# A Helical Minibinder Against UPF0102 Protein COW57_00885: A Study in Side-Chain Swaps

The target is UPF0102 protein COW57_00885 from Candidatus Roizmanbacteria, and the binder is a 74-residue helical minibinder.

Target sequence: MSLQSVGHRGEQLAQHYLTSLGFSIKECNYRTKLGEMDIIALKGGKLYFCEVKTRIGDLHGKPYEAVTYRKLQHIRRVAQAYLLQNSIKNSKLSLQVISIELLPSVGVKKIKMYEVI

Starting binder sequence: MIDLEKLRNASKDYAIFMLQVYIHKIEGDEAYPELVEKIENYIDEMVAIIERGGSDEEFYAVLQKTVDLIKQYQ

Predicted starting complex, target first:
Amino acid sequence: MSLQSVGHRGEQLAQHYLTSLGFSIKECNYRTKLGEMDIIALKGGKLYFCEVKTRIGDLHGKPYEAVTYRKLQHIRRVAQAYLLQNSIKNSKLSLQVISIELLPSVGVKKIKMYEVI
Amino acid sequence: MIDLEKLRNASKDYAIFMLQVYIHKIEGDEAYPELVEKIENYIDEMVAIIERGGSDEEFYAVLQKTVDLIKQYQ
């Protein structure tokens, strides 16, 4: 399985994971000149801006890596652009990482969703 | 809440996915650290069965134990 197809599968799994938790998917692969966002989802009137990180088993089994300050600022800017573009006022930002561990033989081994701010 | 009948009848990969969703729901409630740990141990066991080429019967026996465990909390 190529790295590109691993990433695509991870994003599909993250969407299914979110909908199974009661989220509505608003955008996938949202792109602006300010940056990108893998998934934008809505639950309980709150918007969730999600980055998806996918790893294959023990070959890449590092612990979850912290989001850098620079990456976090880019995510904030994309989130603010989305809010402005859609005339959304007074919404709190929730920035999430969805970490997915895959095994070639099984598919999903583990999925975790972490708030980074 | 998880649909235990749907879980019992799920394919191997979908059962593990369903359990990962369920863990997230109950971790958020902070009430069930022991349940989360036990489910994670059963998932590890089920993954190990698949990786070593174990039988369907072996896998679904562990899944049934997981279903029975969750039933006690629902």

All structures and rankings here were computed, the rankings from a model's score of the interface; nothing was measured.

## The site

The binder faced two neighboring surfaces of the target. One was a helix presenting Arg9, Leu13, His16, Tyr17, Ser20 and Leu21, a mix of aromatic, greasy and polar groups. The other was a strand running from Lys109 to Met113, in which lysines alternate with Ile111, together with the nearby loop residues Leu103, Gly107 and Val108.

In the starting model, binder helix 2 did most of the work. Its Tyr14 and Phe17 lay against the target's His16, and Phe17 also reached the target's Tyr17 and Ile111. Binder Gln20 hydrogen-bonded through its side chain to the backbone of the target's Lys109. Binder Val21, His24 and Lys25 covered the end of the target helix around Tyr17 and Leu21. Binder Glu27, in the loop after helix 2, formed a salt bridge with the target's Lys112, and Ile50 on helix 3 met the target's Ser105 and Val106.

Each variant below was built on the incumbent, the best design up to that point.

## D44E/Q72K

Asp44 sat on binder helix 3 and Gln72 on helix 4, and neither held a steady contact with the target. The first swap lengthened an acid; the second replaced a neutral side chain with a positive one.

This variant ranked higher than the starting design and became the incumbent. Neither new residue touched the target. Elsewhere, binder Glu51 gained a salt bridge with the target's Lys109, and Ile50 moved from the target's Val106 to its Leu103, while His24 lost its hydrogen bond to the target's Tyr17. The edits may have acted indirectly, but the contacts do not show how, or which swap mattered.

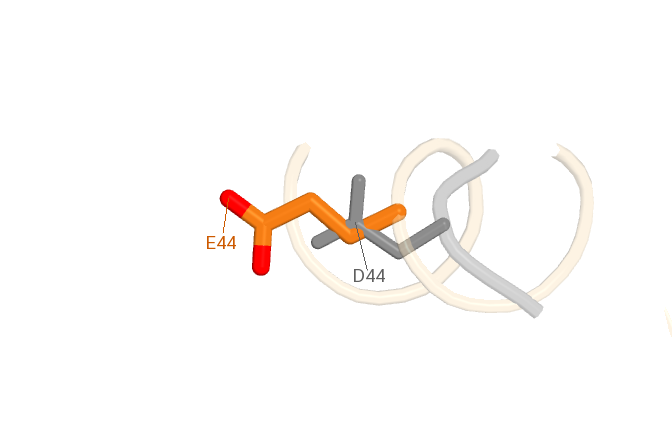
Close-up of D44E, with the old side chain in gray and the new one in orange; target residues are blue in these views, but none is close enough to be drawn here. Dashes in these pictures mark polar contacts in a single prediction; some don't hold up in repeat predictions, and the text doesn't count them.

## E40K

In the incumbent, Glu40 on binder helix 3 formed a salt bridge with the target's Lys112. The swap reversed its charge.

The variant scored far below the incumbent, which stayed in place. Lys40 had no steady contact with the target, and the neighboring salt bridge from binder Glu27 to Lys112 was lost too. Repulsion between two positive side chains is the likely reason.

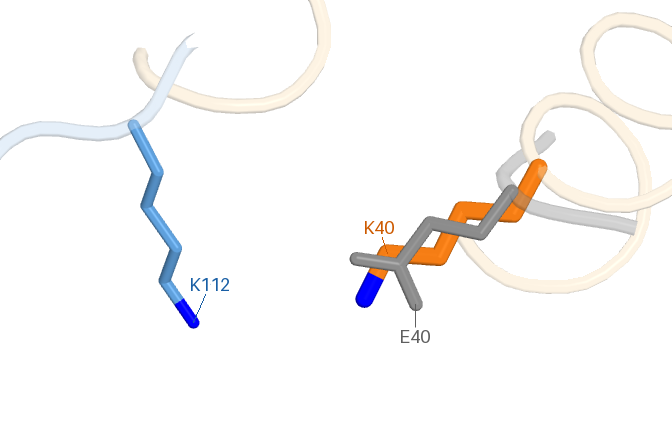
Close-up of E40K beside the target's Lys112.

## F17M/E51F

Phe17, on binder helix 2, packed against the target's His16, Tyr17 and Ile111. Glu51, on helix 3, touched the target's Leu103 and paired with its Lys109. One swap removed an aromatic ring and the other replaced an acid with one.

The pair was expected to be a much weaker binder, and the incumbent was kept. Met17 still met the target's Tyr17 and Ile111 and added Leu13, but lost His16. Phe51 turned to the target's Leu59, and the salt bridge to Lys109 was gone. Losing that charge pairing probably hurt, though the two swaps cannot be separated.

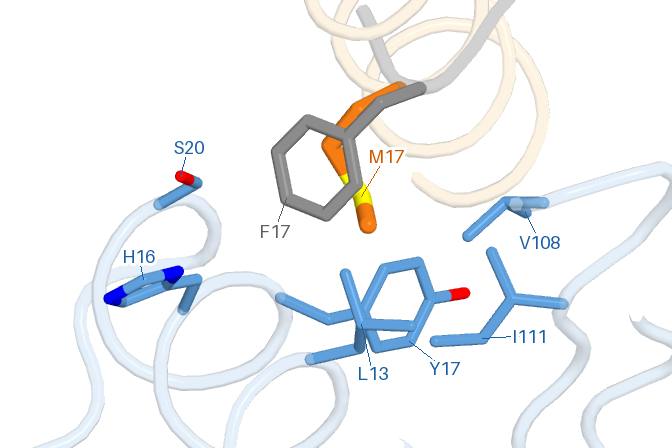
Close-up of F17M among the target's Leu13, His16, Tyr17, Ser20, Val108 and Ile111.

## F17Q/E27L

Here Phe17, with the same three target neighbors, became a polar amide. Glu27, the loop residue paired with the target's Lys112, became a greasy leucine.

Again the variant ranked far worse, and the incumbent stood. The model did not settle on a reliable placement for it, so no new contacts can be read. Both swaps set polarity against the surroundings, which may be why, but their shares are unknown.

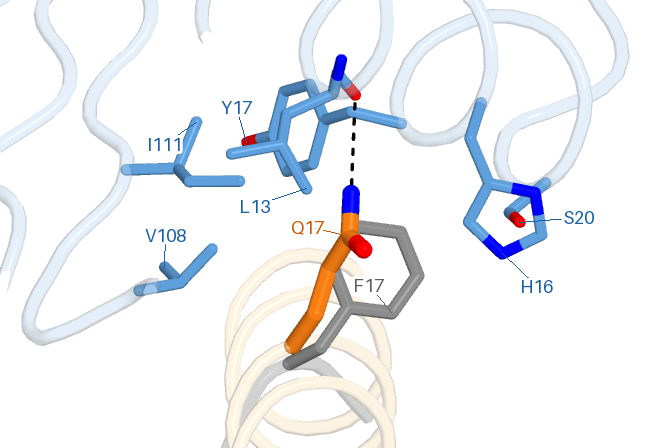
Close-up of F17Q with the target's Leu13, His16, Tyr17, Ser20, Val108 and Ile111.

## D13N/F17L

Asp13, near the start of binder helix 2, lay against the target's Gly107. It lost its charge, while Phe17 was trimmed to a smaller, non-aromatic side chain.

This combination fell far below the incumbent, which was carried forward. Asn13 kept its contact with Gly107, but Leu17 held only the target's Tyr17, giving up His16 and Ile111. The smaller side chain at position 17 plausibly covered too little surface, although the loss of charge at position 13 was not tested alone.

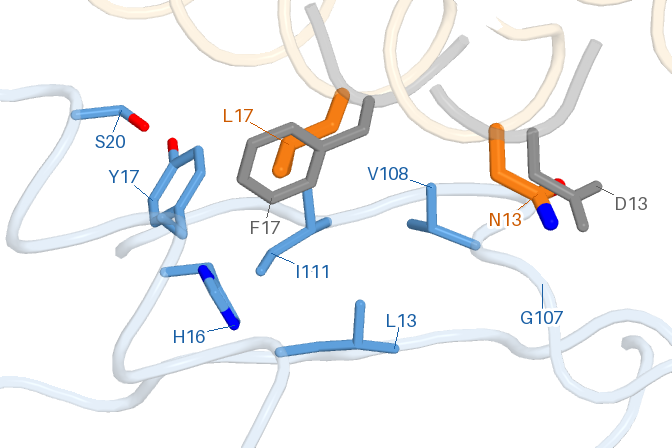
Close-up of F17L and D13N near the target's Leu13, His16, Tyr17, Ser20, Gly107, Val108 and Ile111.

## V21M/E40D

Val21, on binder helix 2, packed against the target's Tyr17, Ser20 and Leu21. It became the longer methionine. Glu40, partner of the target's Lys112, became the shorter aspartate.

The variant was predicted to bind far more weakly, so the incumbent did not change. Its modelled placement was too uncertain to give contacts. A longer side chain at 21 and a shorter acid at 40 could each upset a close fit, but nothing here says which did.

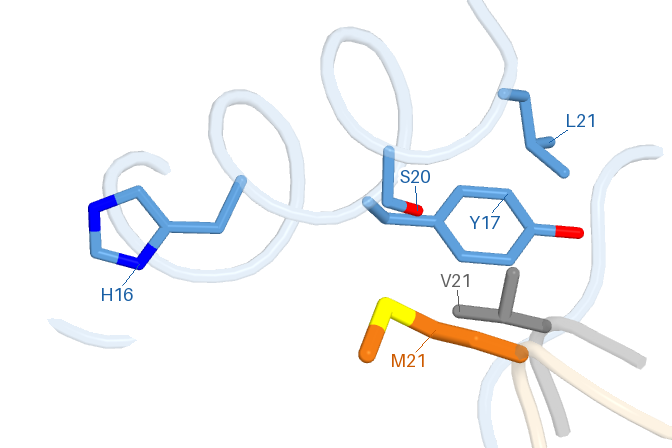
Close-up of V21M by the target's His16, Tyr17, Ser20 and Leu21.

## D13Y/E27A

Asp13, resting on the target's Gly107, was exchanged for a large aromatic residue. Glu27 lost the acid that paired with the target's Lys112.

Ranking came out worse, and the incumbent remained. Tyr13 in fact made more contacts, reaching the target's Leu103 and Gly107 and hydrogen-bonding to its Ser105. Ala27 touched nothing steadily, and binder Phe17 let go of the target's Ile111. The new contacts evidently did not make up for the losses, of which the missing charge pair is one candidate.

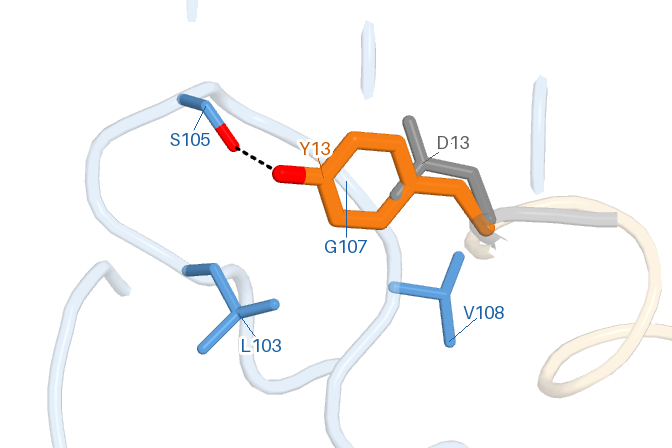
Close-up of D13Y with the target's Leu103, Ser105, Gly107 and Val108.

## K25V/E51D

Lys25, late in binder helix 2, lay along the target's Leu21. It became a shorter, uncharged valine. Glu51, which touched the target's Leu103 and paired with its Lys109, was shortened by one carbon.

The outcome was a far lower rank, with the incumbent retained. Val25 made only faint contact with Leu21. Asp51 grazed the target's Leu103 and Pro104 and no longer paired with Lys109. Both new side chains are shorter, and reduced reach probably explains the lost contacts, if not each swap's share of the result.

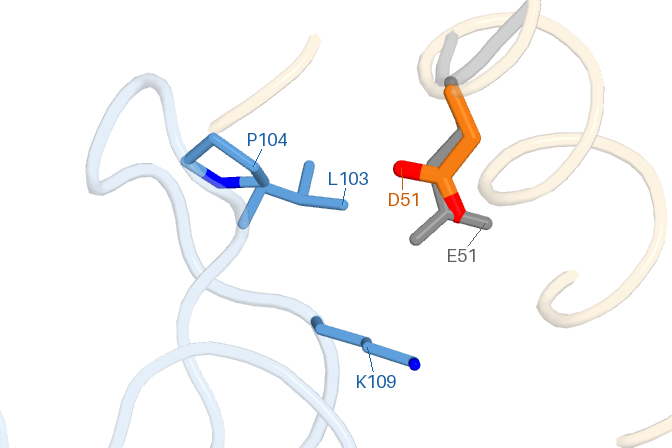
Close-up of E51D near the target's Leu103, Pro104 and Lys109.

## Q20H

Gln20, midway along binder helix 2, hydrogen-bonded through its side chain to the backbone of the target's Lys109 and lay against Lys110. Histidine is also polar, but aromatic.

This single swap scored above the incumbent and replaced it. His20 kept the hydrogen bond and the Lys110 contact and added the target's Ile111. Binder Phe17 gave up Ile111, and His24 gave up the target's Tyr17. A side chain that can both hydrogen-bond and offer a ring to Ile111 seems well suited to this strand.

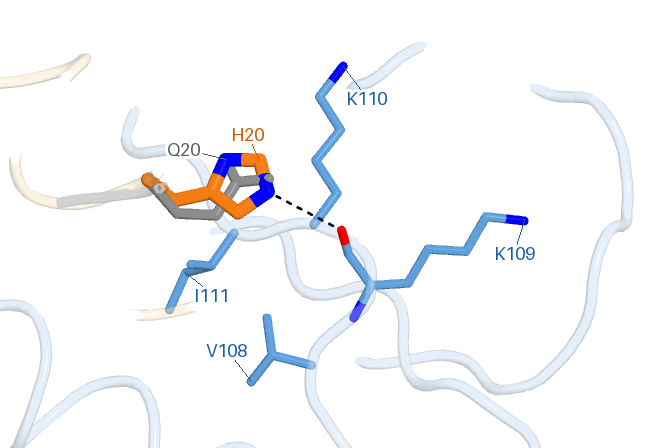
Close-up of Q20H against the target's Val108, Lys109, Lys110 and Ile111.

## I16Y

Ile16, on binder helix 2, made only slight contact with the target's Val108 and Lys109. Tyrosine is much larger and carries a hydroxyl.

The variant ranked far lower, leaving the incumbent in place. Tyr16 packed against the target's Val106 and Val108, yet the Glu27 salt bridge to Lys112 and the Ile50 contact with Leu103 both vanished. The added bulk may have displaced its neighbors.

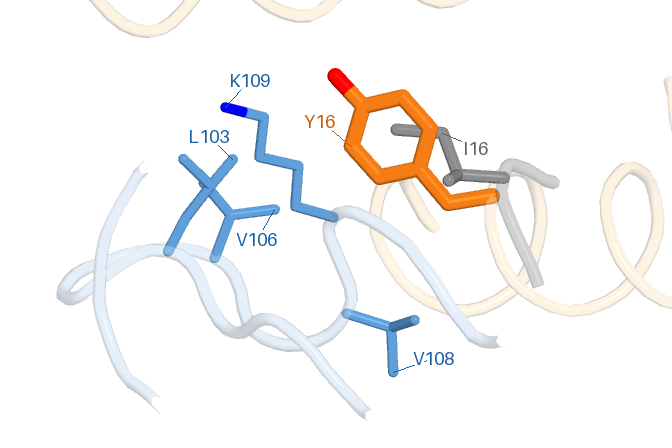
Close-up of I16Y with the target's Leu103, Val106, Val108 and Lys109.

## H24K

His24, near the end of binder helix 2, now touched only the target's Leu21. Lysine is longer and positively charged.

The two designs ranked level, so the incumbent stayed. Lys24 covered the target's Tyr17, Leu21 and Met113, and its side chain hydrogen-bonded to the backbone of Met113. The target's Lys112 exchanged one binder partner, Glu27, for another, Glu40. Gains in reach may have been offset elsewhere.

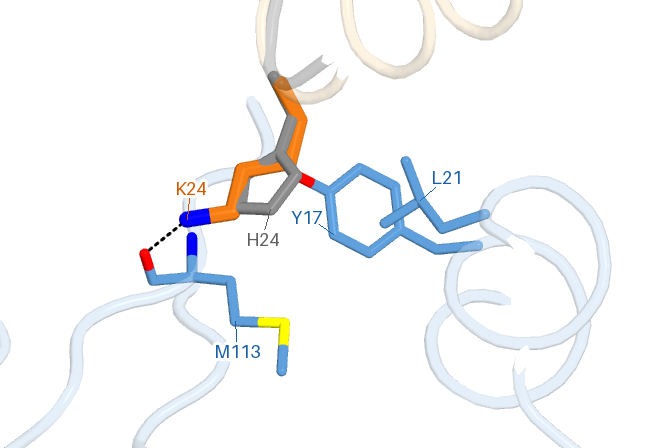
Close-up of H24K beside the target's Tyr17, Leu21 and Met113.

## V21Q/E27I

Val21, still against the target's Tyr17, Ser20 and Leu21, became a longer, polar glutamine. Glu27, paired with the target's Lys112, became isoleucine.

The variant was expected to be a far weaker binder, and the incumbent held. No trustworthy placement emerged. A polar group facing Leu21 and a greasy one facing a lysine both look like poor matches, though the swaps were not separated.

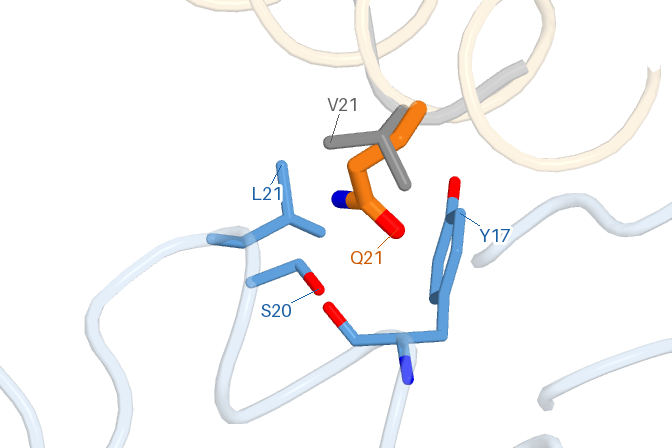
Close-up of V21Q, with the variant laid onto the earlier design's pose, near the target's Tyr17, Ser20 and Leu21.

## Y14E

Tyr14, on binder helix 2, had packed against the target's His16 in the starting model but had no steady contact in the incumbent. The swap traded a ring for an acid.

It ranked neither better nor worse to any meaningful degree, and the incumbent was kept. Glu14 made only a slight contact with His16. With so little at stake at this position, the even result is unsurprising.

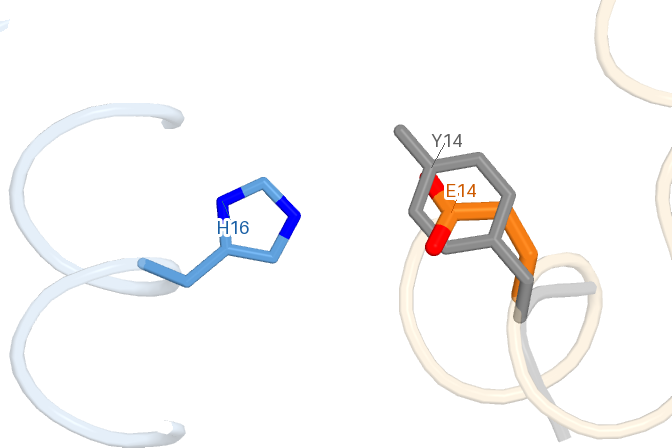
Close-up of Y14E near the target's His16.

## I43V

Ile43, on binder helix 3, made a marginal contact with the target's Lys109. Valine is one carbon shorter.

The score was essentially unchanged, and the incumbent went forward. Val43 had no steady target contact. The small trim probably removed little that mattered.

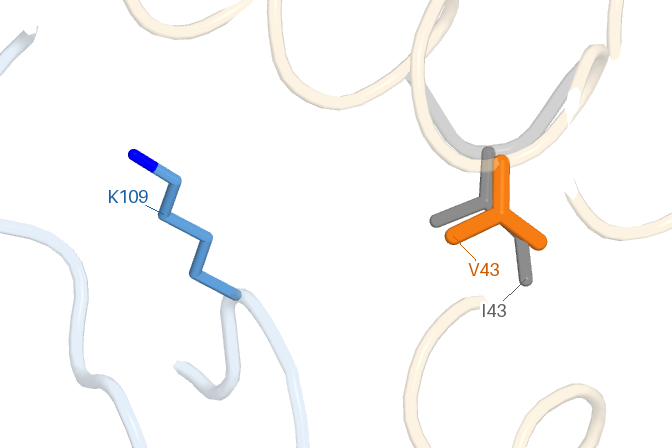
Close-up of I43V near the target's Lys109.

## V47E

Val47, on binder helix 3, packed against the target's Lys109. The swap put an acid beside that lysine.

Despite the apparent charge match, the variant ranked far below the incumbent, which stayed. Glu47 still lay against Lys109, and binder Asp13 even gained a side-chain hydrogen bond to the backbone of the target's Val108. The contacts do not explain the drop.

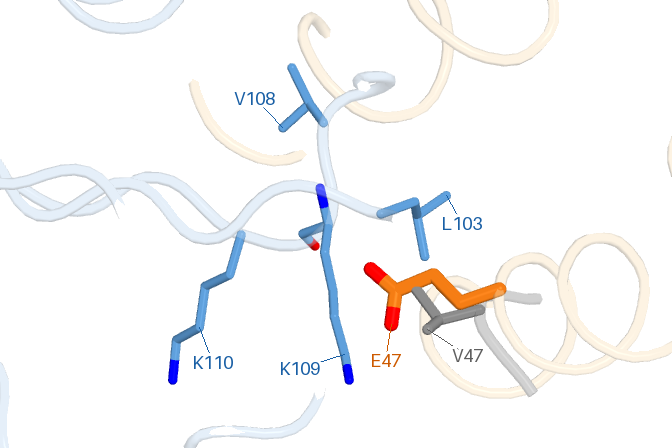
Close-up of V47E with the target's Leu103, Val108, Lys109 and Lys110.

## H24K/A31K

The lysine at position 24 returned, again replacing a histidine that touched the target's Leu21. It came with a second lysine in place of Ala31, a loop residue without steady target contact.

The variant scored on a par with the incumbent and did not replace it. Lys24 met the target's Tyr17 and Leu21 and hydrogen-bonded through its side chain to the backbone of Met113, while Lys31 touched nothing steadily. Binder Tyr14 regained the target's His16 and Phe17 gained Leu13, but the Glu27 salt bridge was lost. As before, gains and losses may have balanced.

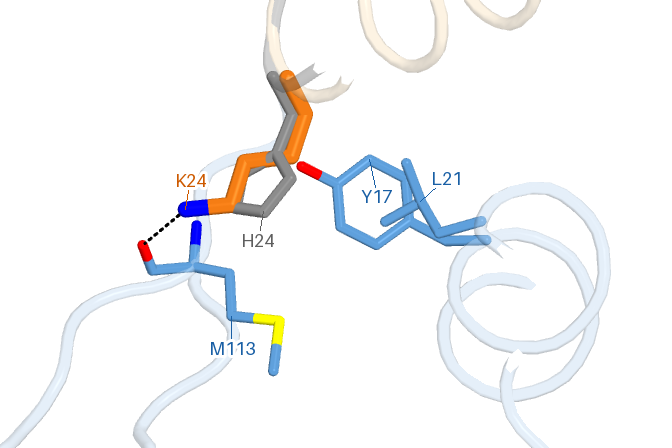
Close-up of H24K, from the variant that also carried A31K, with the target's Tyr17, Leu21 and Met113.

## H20Y

His20 hydrogen-bonded to the backbone of the target's Lys109 and packed on Lys110 and Ile111. Tyrosine kept an aromatic ring but was larger.

The result was a tie, and the incumbent was retained. Tyr20 spread over the target's Lys110, Ile111 and Lys112 but lost the hydrogen bond to Lys109. Wider packing may have paid for the missing bond.

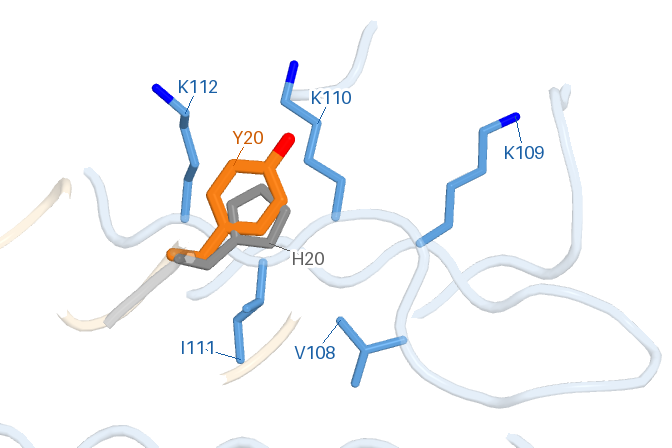
Close-up of H20Y over the target's Val108, Lys109, Lys110, Ile111 and Lys112.

## The best design

The overall best was the starting design carrying D44E, Q72K and Q20H. It ranked far better than the start, and its modelled interface was confident.

Final binder sequence: MIDLEKLRNASKDYAIFMLHVYIHKIEGDEAYPELVEKIENYIEEMVAIIERGGSDEEFYAVLQKTVDLIKKYQ

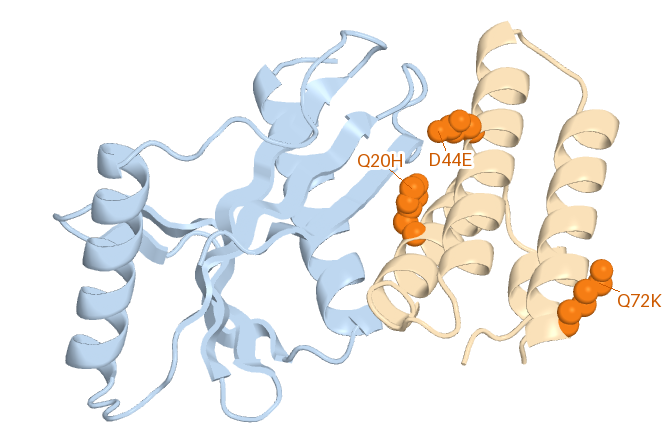
The whole final complex, with the target in pale blue, the binder in pale orange, and the side chains that differ from the start as orange spheres.

## What this target wants from a binder

The predictions favored an aromatic, greasy face on binder helix 2, set against the target's helix. Phe17 was its center: methionine, glutamine and leucine there all ranked far lower, though always alongside another swap. Val21 looked similarly demanding, since methionine and glutamine both appeared in far weaker variants, again with partners.

Against the target's strand, position 20 favored a side chain combining polarity with a ring. Histidine improved on glutamine, and tyrosine matched histidine.

The target's lysines favored acids opposite them. Reversing the charge at Glu40 was clearly unfavorable by itself. Glu51, facing Lys109, also seemed worth keeping at full length, though its replacements were tested only in pairs. The case for Glu27 is weaker: its swaps all came in lower-ranked pairs, yet its salt bridge vanished in both H24K variants at no net cost. Nor is any acid near a lysine enough, because V47E ranked far lower; valine was favored there.

Position 16 favored isoleucine over bulky tyrosine. Positions 14, 24 and 43 tolerated the swaps tried, leaving room for other design needs. Asp13 and Lys25 remain open questions, as they were changed only in combination. Finally, D44E/Q72K improved the ranking without touching the target, a reminder that contacts alone do not account for every prediction.